Antibody Fv variants against the ribosome-associated translation inhibitor RaiA

The target was RaiA from a Parcubacteria group bacterium, with the sequence: MKILLKATNFSLTPAISDYIEEKIGGLAKFIPDHDSPAVEARVEVGRTTQHHQKGDVFRAEVNLKIPGQLLRAERETGDLYASIDAVHDEMKRQIISFKEKRISKKVRAARRAEI

The starting Fv, its heavy (H:) and light (L:) chains each numbered sequentially, was: VH: EVQLVESGGGLVKPGGSLKLSCAASGFTFSSYRMSWVRQTPEKRLEWVAMISKLGLIIYYPDSVKGRFTISRDNAKNTLYLQMSSLRSEDTAMYYCARHNEYGFFDYWGQGTLVTVSS VL: DIQMTQSPASQSASLGESVTITCLASQTIGNNLAWYQQKPGKSPQLLIYAANNLADGVPSRFSGSGSGTKFSFKISSLQAEDFVSYYCQQDTEETFTFGGGTKLEIK

This is the structural model for those sequences.
Amino acid sequence: MKILLKATNFSLTPAISDYIEEKIGGLAKFIPDHDSPAVEARVEVGRTTQHHQKGDVFRAEVNLKIPGQLLRAERETGDLYASIDAVHDEMKRQIISFKEKRISKKVRAARRAEI
Amino acid sequence: EVQLVESGGGLVKPGGSLKLSCAASGFTFSSYRMSWVRQTPEKRLEWVAMISKLGLIIYYPDSVKGRFTISRDNAKNTLYLQMSSLRSEDTAMYYCARHNEYGFFDYWGQGTLVTVSS
Amino acid sequence: DIQMTQSPASQSASLGESVTITCLASQTIGNNLAWYQQKPGKSPQLLIYAANNLADGVPSRFSGSGSGTKFSFKISSLQAEDFVSYYCQQDTEETFTFGGGTKLEIK
Repeated sequence: MKILLKATNFSLTPAISDYIEEKIGGLAKFIPDHDSPAVEARVEVGRTTQHHQKGDVFRAEVNLKIPGQLLRAERETGDLYASIDAVHDEMKRQIISFKEKRISKKVRAARRAEI
Repeated sequence: EVQLVESGGGLVKPGGSLKLSCAASGFTFSSYRMSWVRQTPEKRLEWVAMISKLGLIIYYPDSVKGRFTISRDNAKNTLYLQMSSLRSEDTAMYYCARHNEYGFFDYWGQGTLVTVSS
Repeated sequence: DIQMTQSPASQSASLGESVTITCLASQTIGNNLAWYQQKPGKSPQLLIYAANNLADGVPSRFSGSGSGTKFSFKISSLQAEDFVSYYCQQDTEETFTFGGGTKLEIK
């Protein structure tokens, strides 16, 4: 897996970059063939609009390219680390759901070939 | 004691390839981001590659993007730079450098000289 | 790309004097600036990080200041070993750009 990291309206720190690598990189264990050059996570983090009266809103977005699919998750909270956690959890859920659909399709194809 | 020892430099013709190595000791290598930084004959310092702790996040400047590949082997405590399509402007002393927790280069190796000449 | 304009390129001074070296960033970099010293035939050594923090073991005669786009590096009471080269460097996490360097020469 390769991670492409971008920040907007926000300066990355080593601590934030390391957290993203650990958290989003940890999704690799759920991805078939995660070492393939076709597996890429585009991660964007940033502070959103200034017109919020409750202070800053921090956005995290992940676009995960895997064989046969592009998965996307986006979350906004008052804390950037919480936004990264929420995107991780949603992306994990989508990866698992995608794998379950692929397995079911393979089982149906195998049953048809038995004839 | 933190030590970084570069090797693999030499004389190469334009269009050629070299692979540099940096042996790390005296610290937990896998806990640090690493970079290659070069110094030209004109004494300019130029950063050429950065790799994250786990190797999943990599940055290059446009001047070397597509020609240089940084990698690391955390089991061997070794940083690498694969250079290809070398040009005369790539002639420099190449340093292995460690990032501190604030992202700045707190330890540098002694350097290995790369000369690209006909 | 963030460009770092370091000045002067060279400076002459006498022992015991003070000198100031300046770096200008092409866009705001907050406090993400370091200063390095390089002795002839040696690799660079970190002196100051995050604009104004002395690295471990660096004498207090070295200091840094500034934020945003303009940064200064000062050496008070110059000693013989200080007549070497100095570089600034910015860190935006994605790029790491150095100034052109300043060679400090004894009068």

All structures and binding outcomes described here came from prediction, and none was measured.

In the H:Arg33Gly + H:Tyr59Leu candidate, predicted binding was far weaker than in the starting design, which remained the incumbent. H:Arg33 in CDR-H1 had rested against the target's Pro14, and H:Tyr59 in CDR-H2 had hydrogen-bonded to the backbone of the target's Leu5. Glycine has no side chain and leucine has no hydroxyl, so either loss could have mattered. The candidate could not be placed reliably on the target.

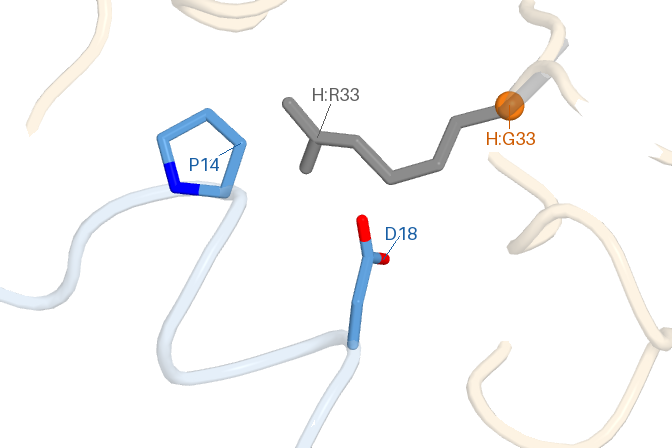
H:Arg33Gly, laid onto the earlier design's pose near the target's Pro14 and Asp18, with the old side chain gray, the new one orange and target residues blue. Throughout, dashed lines are the polar contacts of just the one model drawn; the text follows the consensus of the predictions, so the two can differ.

In the model, L:Ile29Val + L:Glu93Ile appeared to make the antibody a better binder, and this candidate became the incumbent. L:Glu93 in CDR-L3 had lain against the target's Leu12 and hydrogen-bonded to its Ser17. Isoleucine kept only the Leu12 contact, and H:Tyr59 also lost its bond to the target's Leu5. A nonpolar side chain plausibly suited a leucine neighbor better than a carboxylate did. Position L:29 in CDR-L1 made no lasting contact with either residue in place, but the pair's effects were not separated.

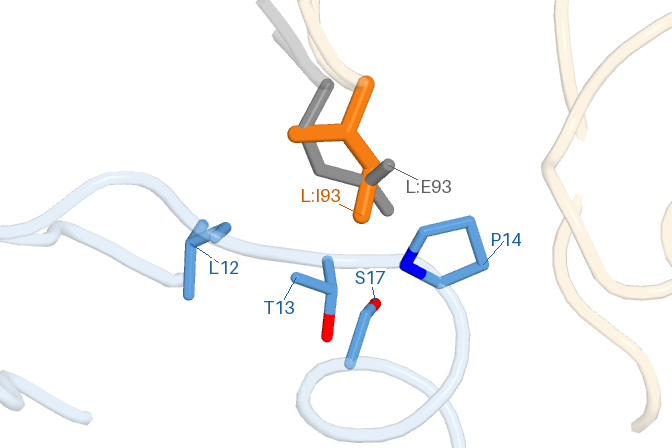
L:Glu93Ile with the target's Leu12, Thr13, Pro14 and Ser17.

With H:Lys53His + H:Tyr59Trp, the complex was predicted to be much less stable, and the incumbent stayed. H:Lys53 in CDR-H2 had lain along the target's Asp18 and formed a salt bridge with it, while its backbone bonded to the target's Glu21. Histidine is shorter and mostly uncharged, so it probably could not replace that bridge. Tryptophan also added bulk where H:Tyr59 had only grazed the target's Leu5. No dependable pose emerged to distinguish these explanations.

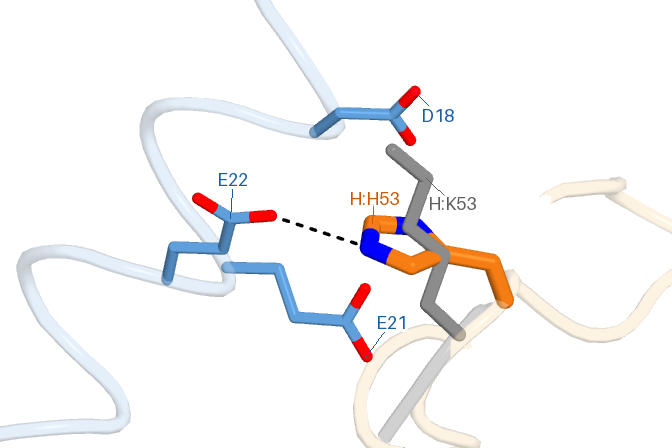
H:Lys53His with the target's Asp18, Glu21 and Glu22.

Relative to the incumbent, H:Leu54Lys seemed in the prediction to strongly disfavor complex formation, and it was dropped. Like leucine, the lysine in CDR-H2 touched the target's Glu21 and bonded to it through the backbone. H:Leu56 gained contact with the target's Gly25, and H:Tyr59 recovered its bond to the target's Leu5. These contacts did not explain the decline, but a positive charge near an acidic residue was evidently no guarantee of a gain.

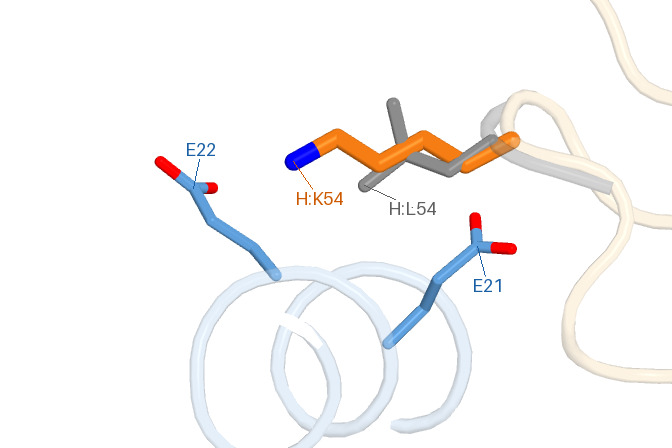
H:Leu54Lys with the target's Glu21 and Glu22.

In the H:Tyr102Asp + L:Asn52Ser candidate, the computed association was stronger than in the incumbent, and both substitutions were carried forward. Position H:102 in CDR-H3 only brushed the target's Pro14, whether as tyrosine or aspartate, and L:52 in CDR-L2 had no persistent contact before or after. The contacts offered no reason for the gain, and neither substitution could be credited alone.

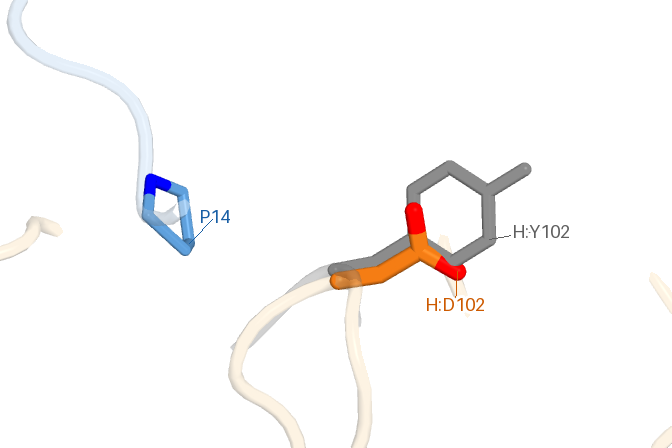
H:Tyr102Asp with the target's Pro14.

H:Leu56His + H:Ile57Leu appeared to leave the modelled antibody much worse at binding, so the incumbent was kept. H:Leu56 in CDR-H2 had nestled against the target's Met1, Ile3 and Glu21, with backbone hydrogen bonds to Ile3 and Glu21. Histidine kept all of this, reached the target's Gly25 and bonded to the Met1 backbone. At H:57, leucine retained isoleucine's contacts with the target's Ile3 and Glu21 and added Leu5. Broader contact did not help, perhaps because a polar ring or a differently branched side chain fitted the surface around Ile3 less well.

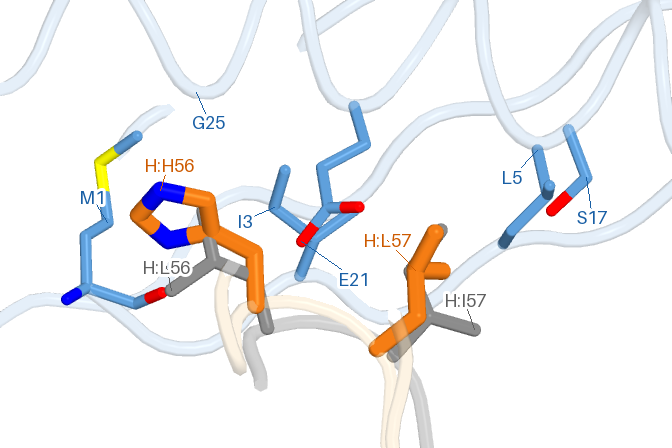
H:Leu56His + H:Ile57Leu with the target's Met1, Ile3, Leu5, Ser17, Glu21 and Gly25.

With L:Glu94Lys, the complex was expected to be about as stable as before, and the substitution was not adopted. The glutamate in CDR-L3 had made only glancing contact with the target's Leu5, whereas lysine hydrogen-bonded to that residue's backbone. A bond made by a flexible side chain at the rim may barely repay the cost of ordering it and displacing water.

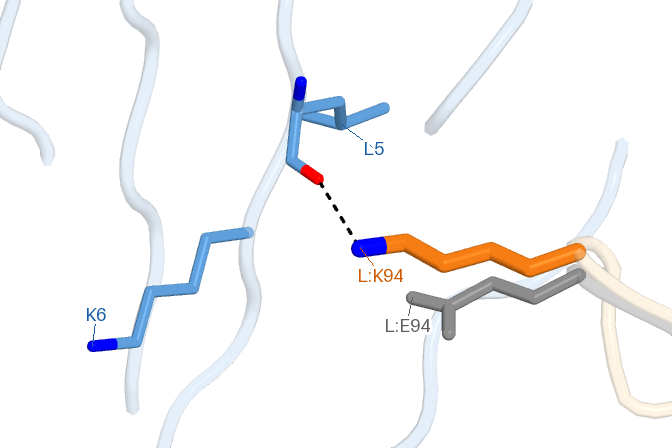
L:Glu94Lys with the target's Leu5 and Lys6.

H:Leu54Lys + L:Val29Ile was predicted to disfavor complex formation relative to the incumbent, which stood. This time H:Lys54 added a salt bridge to the target's Glu22 while preserving the Glu21 contacts, and H:Tyr59 again bonded to the target's Leu5. The restored L:Ile29 stayed clear of the target. The decline was milder than with H:Leu54Lys alone, but the background had changed too, so neither the bridge nor the reversion could be credited with softening it.

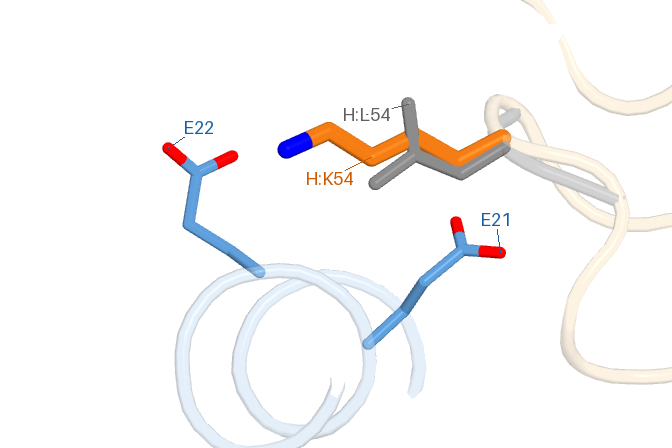
H:Leu54Lys with the target's Glu21 and Glu22.

In the H:Ser52Asn + H:Ile57Ser candidate, predicted binding fell far below that of the incumbent, and the pair was discarded. H:Ser52 in CDR-H2 had hydrogen-bonded to the target's Glu21, and H:Ile57 had covered both Glu21 and Ile3. Asparagine would move the hydrogen-bond donor outward, and serine at H:57 would remove most of the nonpolar cover. Both explanations remained conjecture, since the model settled on no trustworthy arrangement.

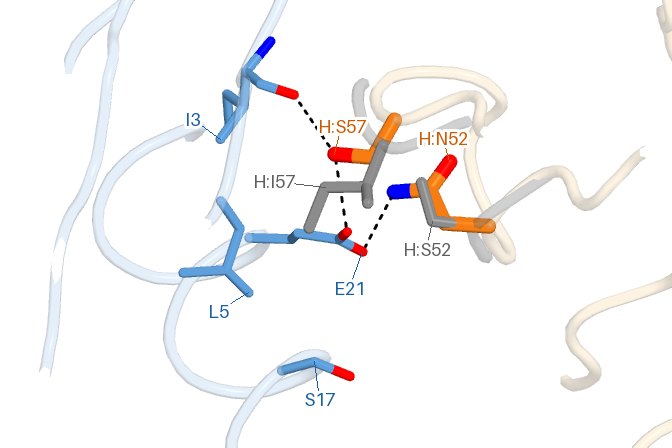
H:Ser52Asn + H:Ile57Ser with the target's Ile3, Leu5, Ser17 and Glu21.

In the model, H:Leu54Tyr + H:Asp102Ser appeared to make the antibody a poorer binder, and the incumbent remained. Tyrosine preserved leucine's contact and backbone bond with the target's Glu21, while H:Ser102, like aspartate, scarcely met the target's Pro14. The H:Tyr59 bond to the target's Leu5 returned, again without a net benefit. The contacts left the result unexplained, though it was consistent with a preference for leucine at H:54.

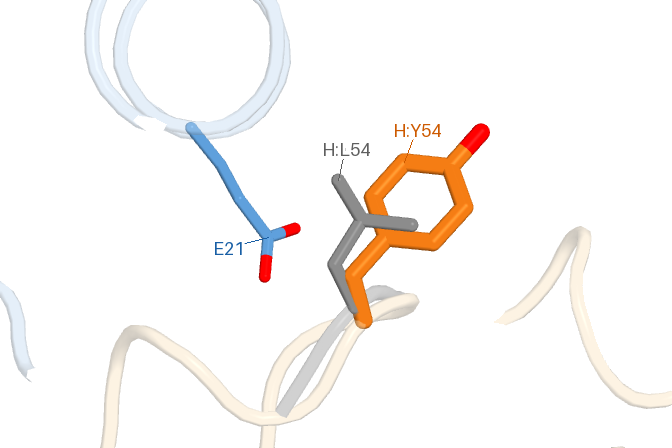
H:Leu54Tyr with the target's Glu21.

H:Leu56Ile was predicted to make the complex far less stable, and it was set aside. Leucine had fitted against the target's Met1, Ile3 and Glu21 while pairing backbone to backbone with Ile3. With isoleucine, no credible binding geometry was found. The two are equal in size and similarly hydrophobic, so shape was the likely cause: branching at the beta carbon may have crowded the backbone that had to meet the target's strand.

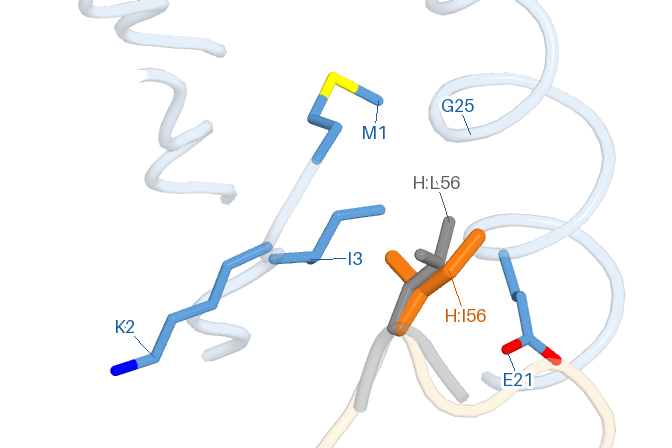
H:Leu56Ile with the target's Met1, Lys2, Ile3, Glu21 and Gly25.

Relative to the incumbent, L:Asp91Tyr seemed to favor complex formation in the prediction, and this candidate took its place. Neither aspartate nor tyrosine at this CDR-L3 position made sustained contact with the target. The effect was presumably indirect, perhaps through firmer packing of the antibody's loops or removal of a negative charge, but the contacts could not establish that.

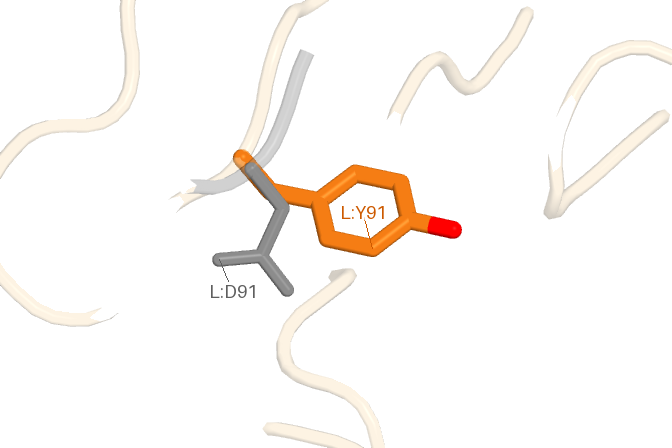
L:Asp91Tyr, with no target residue close enough to be drawn.

In the H:Ser52Lys + H:Leu56His candidate, modelled binding was much weaker than in the incumbent, and neither substitution was kept. H:Lys52 traded serine's hydrogen bond to the target's Glu21 for one to Ser17, leaned on both residues and formed a salt bridge with Asp18. H:His56 kept leucine's interactions and added bonds to the backbone of the target's Met1 and Gly25. Meanwhile, H:Arg33, H:Lys53 and L:Ile93 lost their close fit with the target's Pro14, Asp18 and Leu12, respectively. The long lysine may have pushed the surfaces apart, although histidine could have contributed.

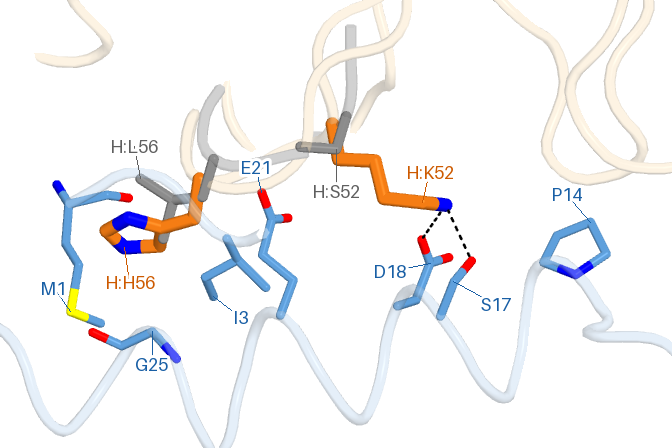
H:Ser52Lys + H:Leu56His with the target's Met1, Ile3, Pro14, Ser17, Asp18, Glu21 and Gly25.

H:Leu56Tyr + H:Asp102Tyr appeared to leave predicted binding roughly unchanged, so the incumbent was retained. H:Tyr56 kept leucine's backbone bonds and side-chain contacts with the target's Ile3 and Glu21, and extended to Met1 and Gly25. The restored H:Tyr102 only skimmed the target's Pro14, as aspartate had, and H:Arg33 gained a salt bridge to the target's Asp18. Position H:56 apparently had room for a ring, though one substitution might have offset the other.

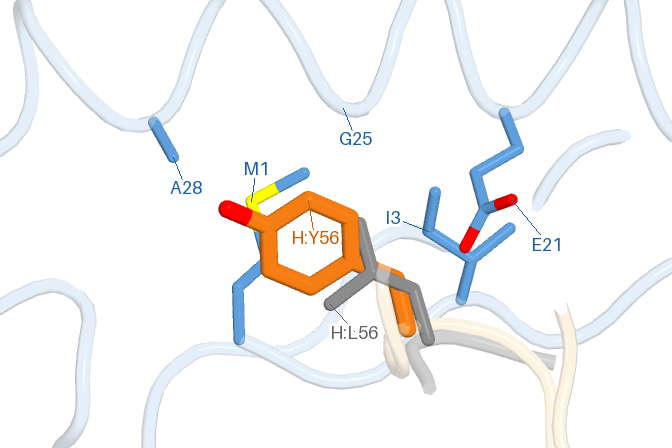
H:Leu56Tyr with the target's Met1, Ile3, Glu21, Gly25 and Ala28.

With H:Ser52Arg + H:Lys53Gln, the complex was expected to be far less stable, and the incumbent stayed. Arginine put a long side chain where a small hydroxyl had bonded to the target's Glu21, and glutamine removed the charge that had paired with the target's Asp18. The pose was too uncertain to interpret, but shifting the positive charge by one position apparently did not preserve the fit.

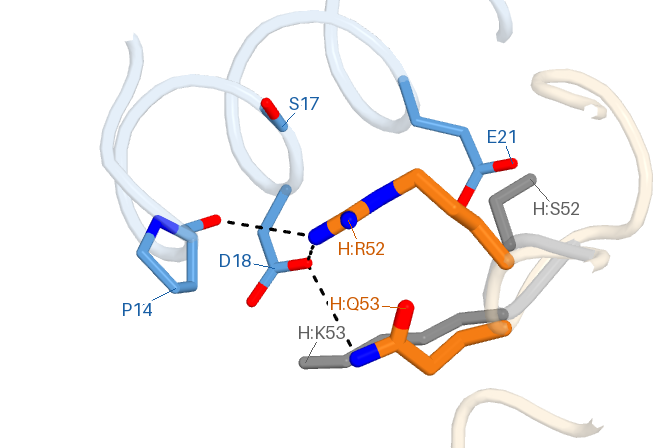
H:Ser52Arg + H:Lys53Gln with the target's Pro14, Ser17, Asp18 and Glu21.

Relative to the incumbent, H:Ser52Asn + H:Leu56Trp was computed to strongly disfavor complex formation, and it was not adopted. H:Asn52 still touched the target's Glu21 but hydrogen-bonded to Ser17 instead, and H:Lys53 lost its backbone bond to Glu21. H:Trp56 kept leucine's interactions and reached the target's Gly25. H:Ile57 gained a backbone bond to the target's Glu21 and contact with Leu5, and L:Glu94 met the target's Leu12. Disturbed bonding around Glu21 may have outweighed these additions, though tryptophan's bulk was not tested separately.

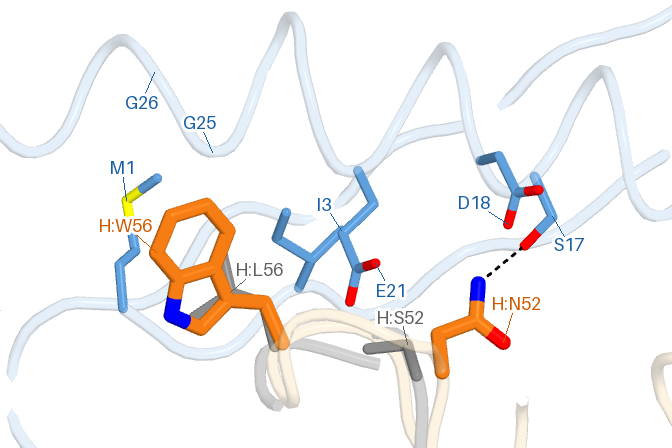
H:Ser52Asn + H:Leu56Trp with the target's Met1, Ile3, Ser17, Asp18, Glu21, Gly25 and Gly26.

The best design overall carried H:Tyr102Asp + L:Ile29Val + L:Asn52Ser + L:Asp91Tyr + L:Glu93Ile. It was predicted to bind far better than the starting design, with a confidently modelled interface, and its sequence was: VH: EVQLVESGGGLVKPGGSLKLSCAASGFTFSSYRMSWVRQTPEKRLEWVAMISKLGLIIYYPDSVKGRFTISRDNAKNTLYLQMSSLRSEDTAMYYCARHNEDGFFDYWGQGTLVTVSS VL: DIQMTQSPASQSASLGESVTITCLASQTVGNNLAWYQQKPGKSPQLLIYAASNLADGVPSRFSGSGSGTKFSFKISSLQAEDFVSYYCQQYTIETFTFGGGTKLEIK

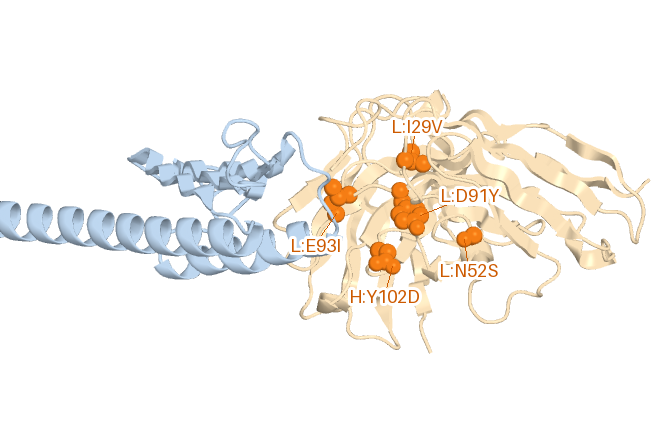
The whole final complex, with the target pale blue, the binder pale orange and side chains that differ from the start shown as orange spheres.

The predictions favored keeping CDR-H2 intact against the target's helix and neighboring strand. The target's Glu21 was the hub, accepting hydrogen bonds from the small hydroxyl of H:Ser52 and the backbone from H:Lys53 through H:Leu56. The target's Asp18 was matched by the positive charge of H:Lys53. Its Ile3 paired with the backbone of H:Leu56 and was covered by the nonpolar side chains of H:Leu56 and H:Ile57. Farther along, H:Arg33 rested on the target's Pro14, and hydrophobic L:Ile93 sat against its Leu12, Pro14 and Ser17. Tyrosine was favored over aspartate at L:91 despite making no steady target contact.

The predictions argued against lysine at H:54 and beta-branched isoleucine at H:56, each unfavorable on its own. Larger residues at H:52, loss of the H:53 charge, histidine at H:56 and replacement of H:Ile57 also accompanied large predicted losses, although only in pairs. Extra bonds to the target's Met1, Leu5 or Glu22 never came with a predicted gain. The favored course was to preserve the fit around the target's Glu21 and Ile3 and seek improvement outside CDR-H2, particularly in CDR-L3.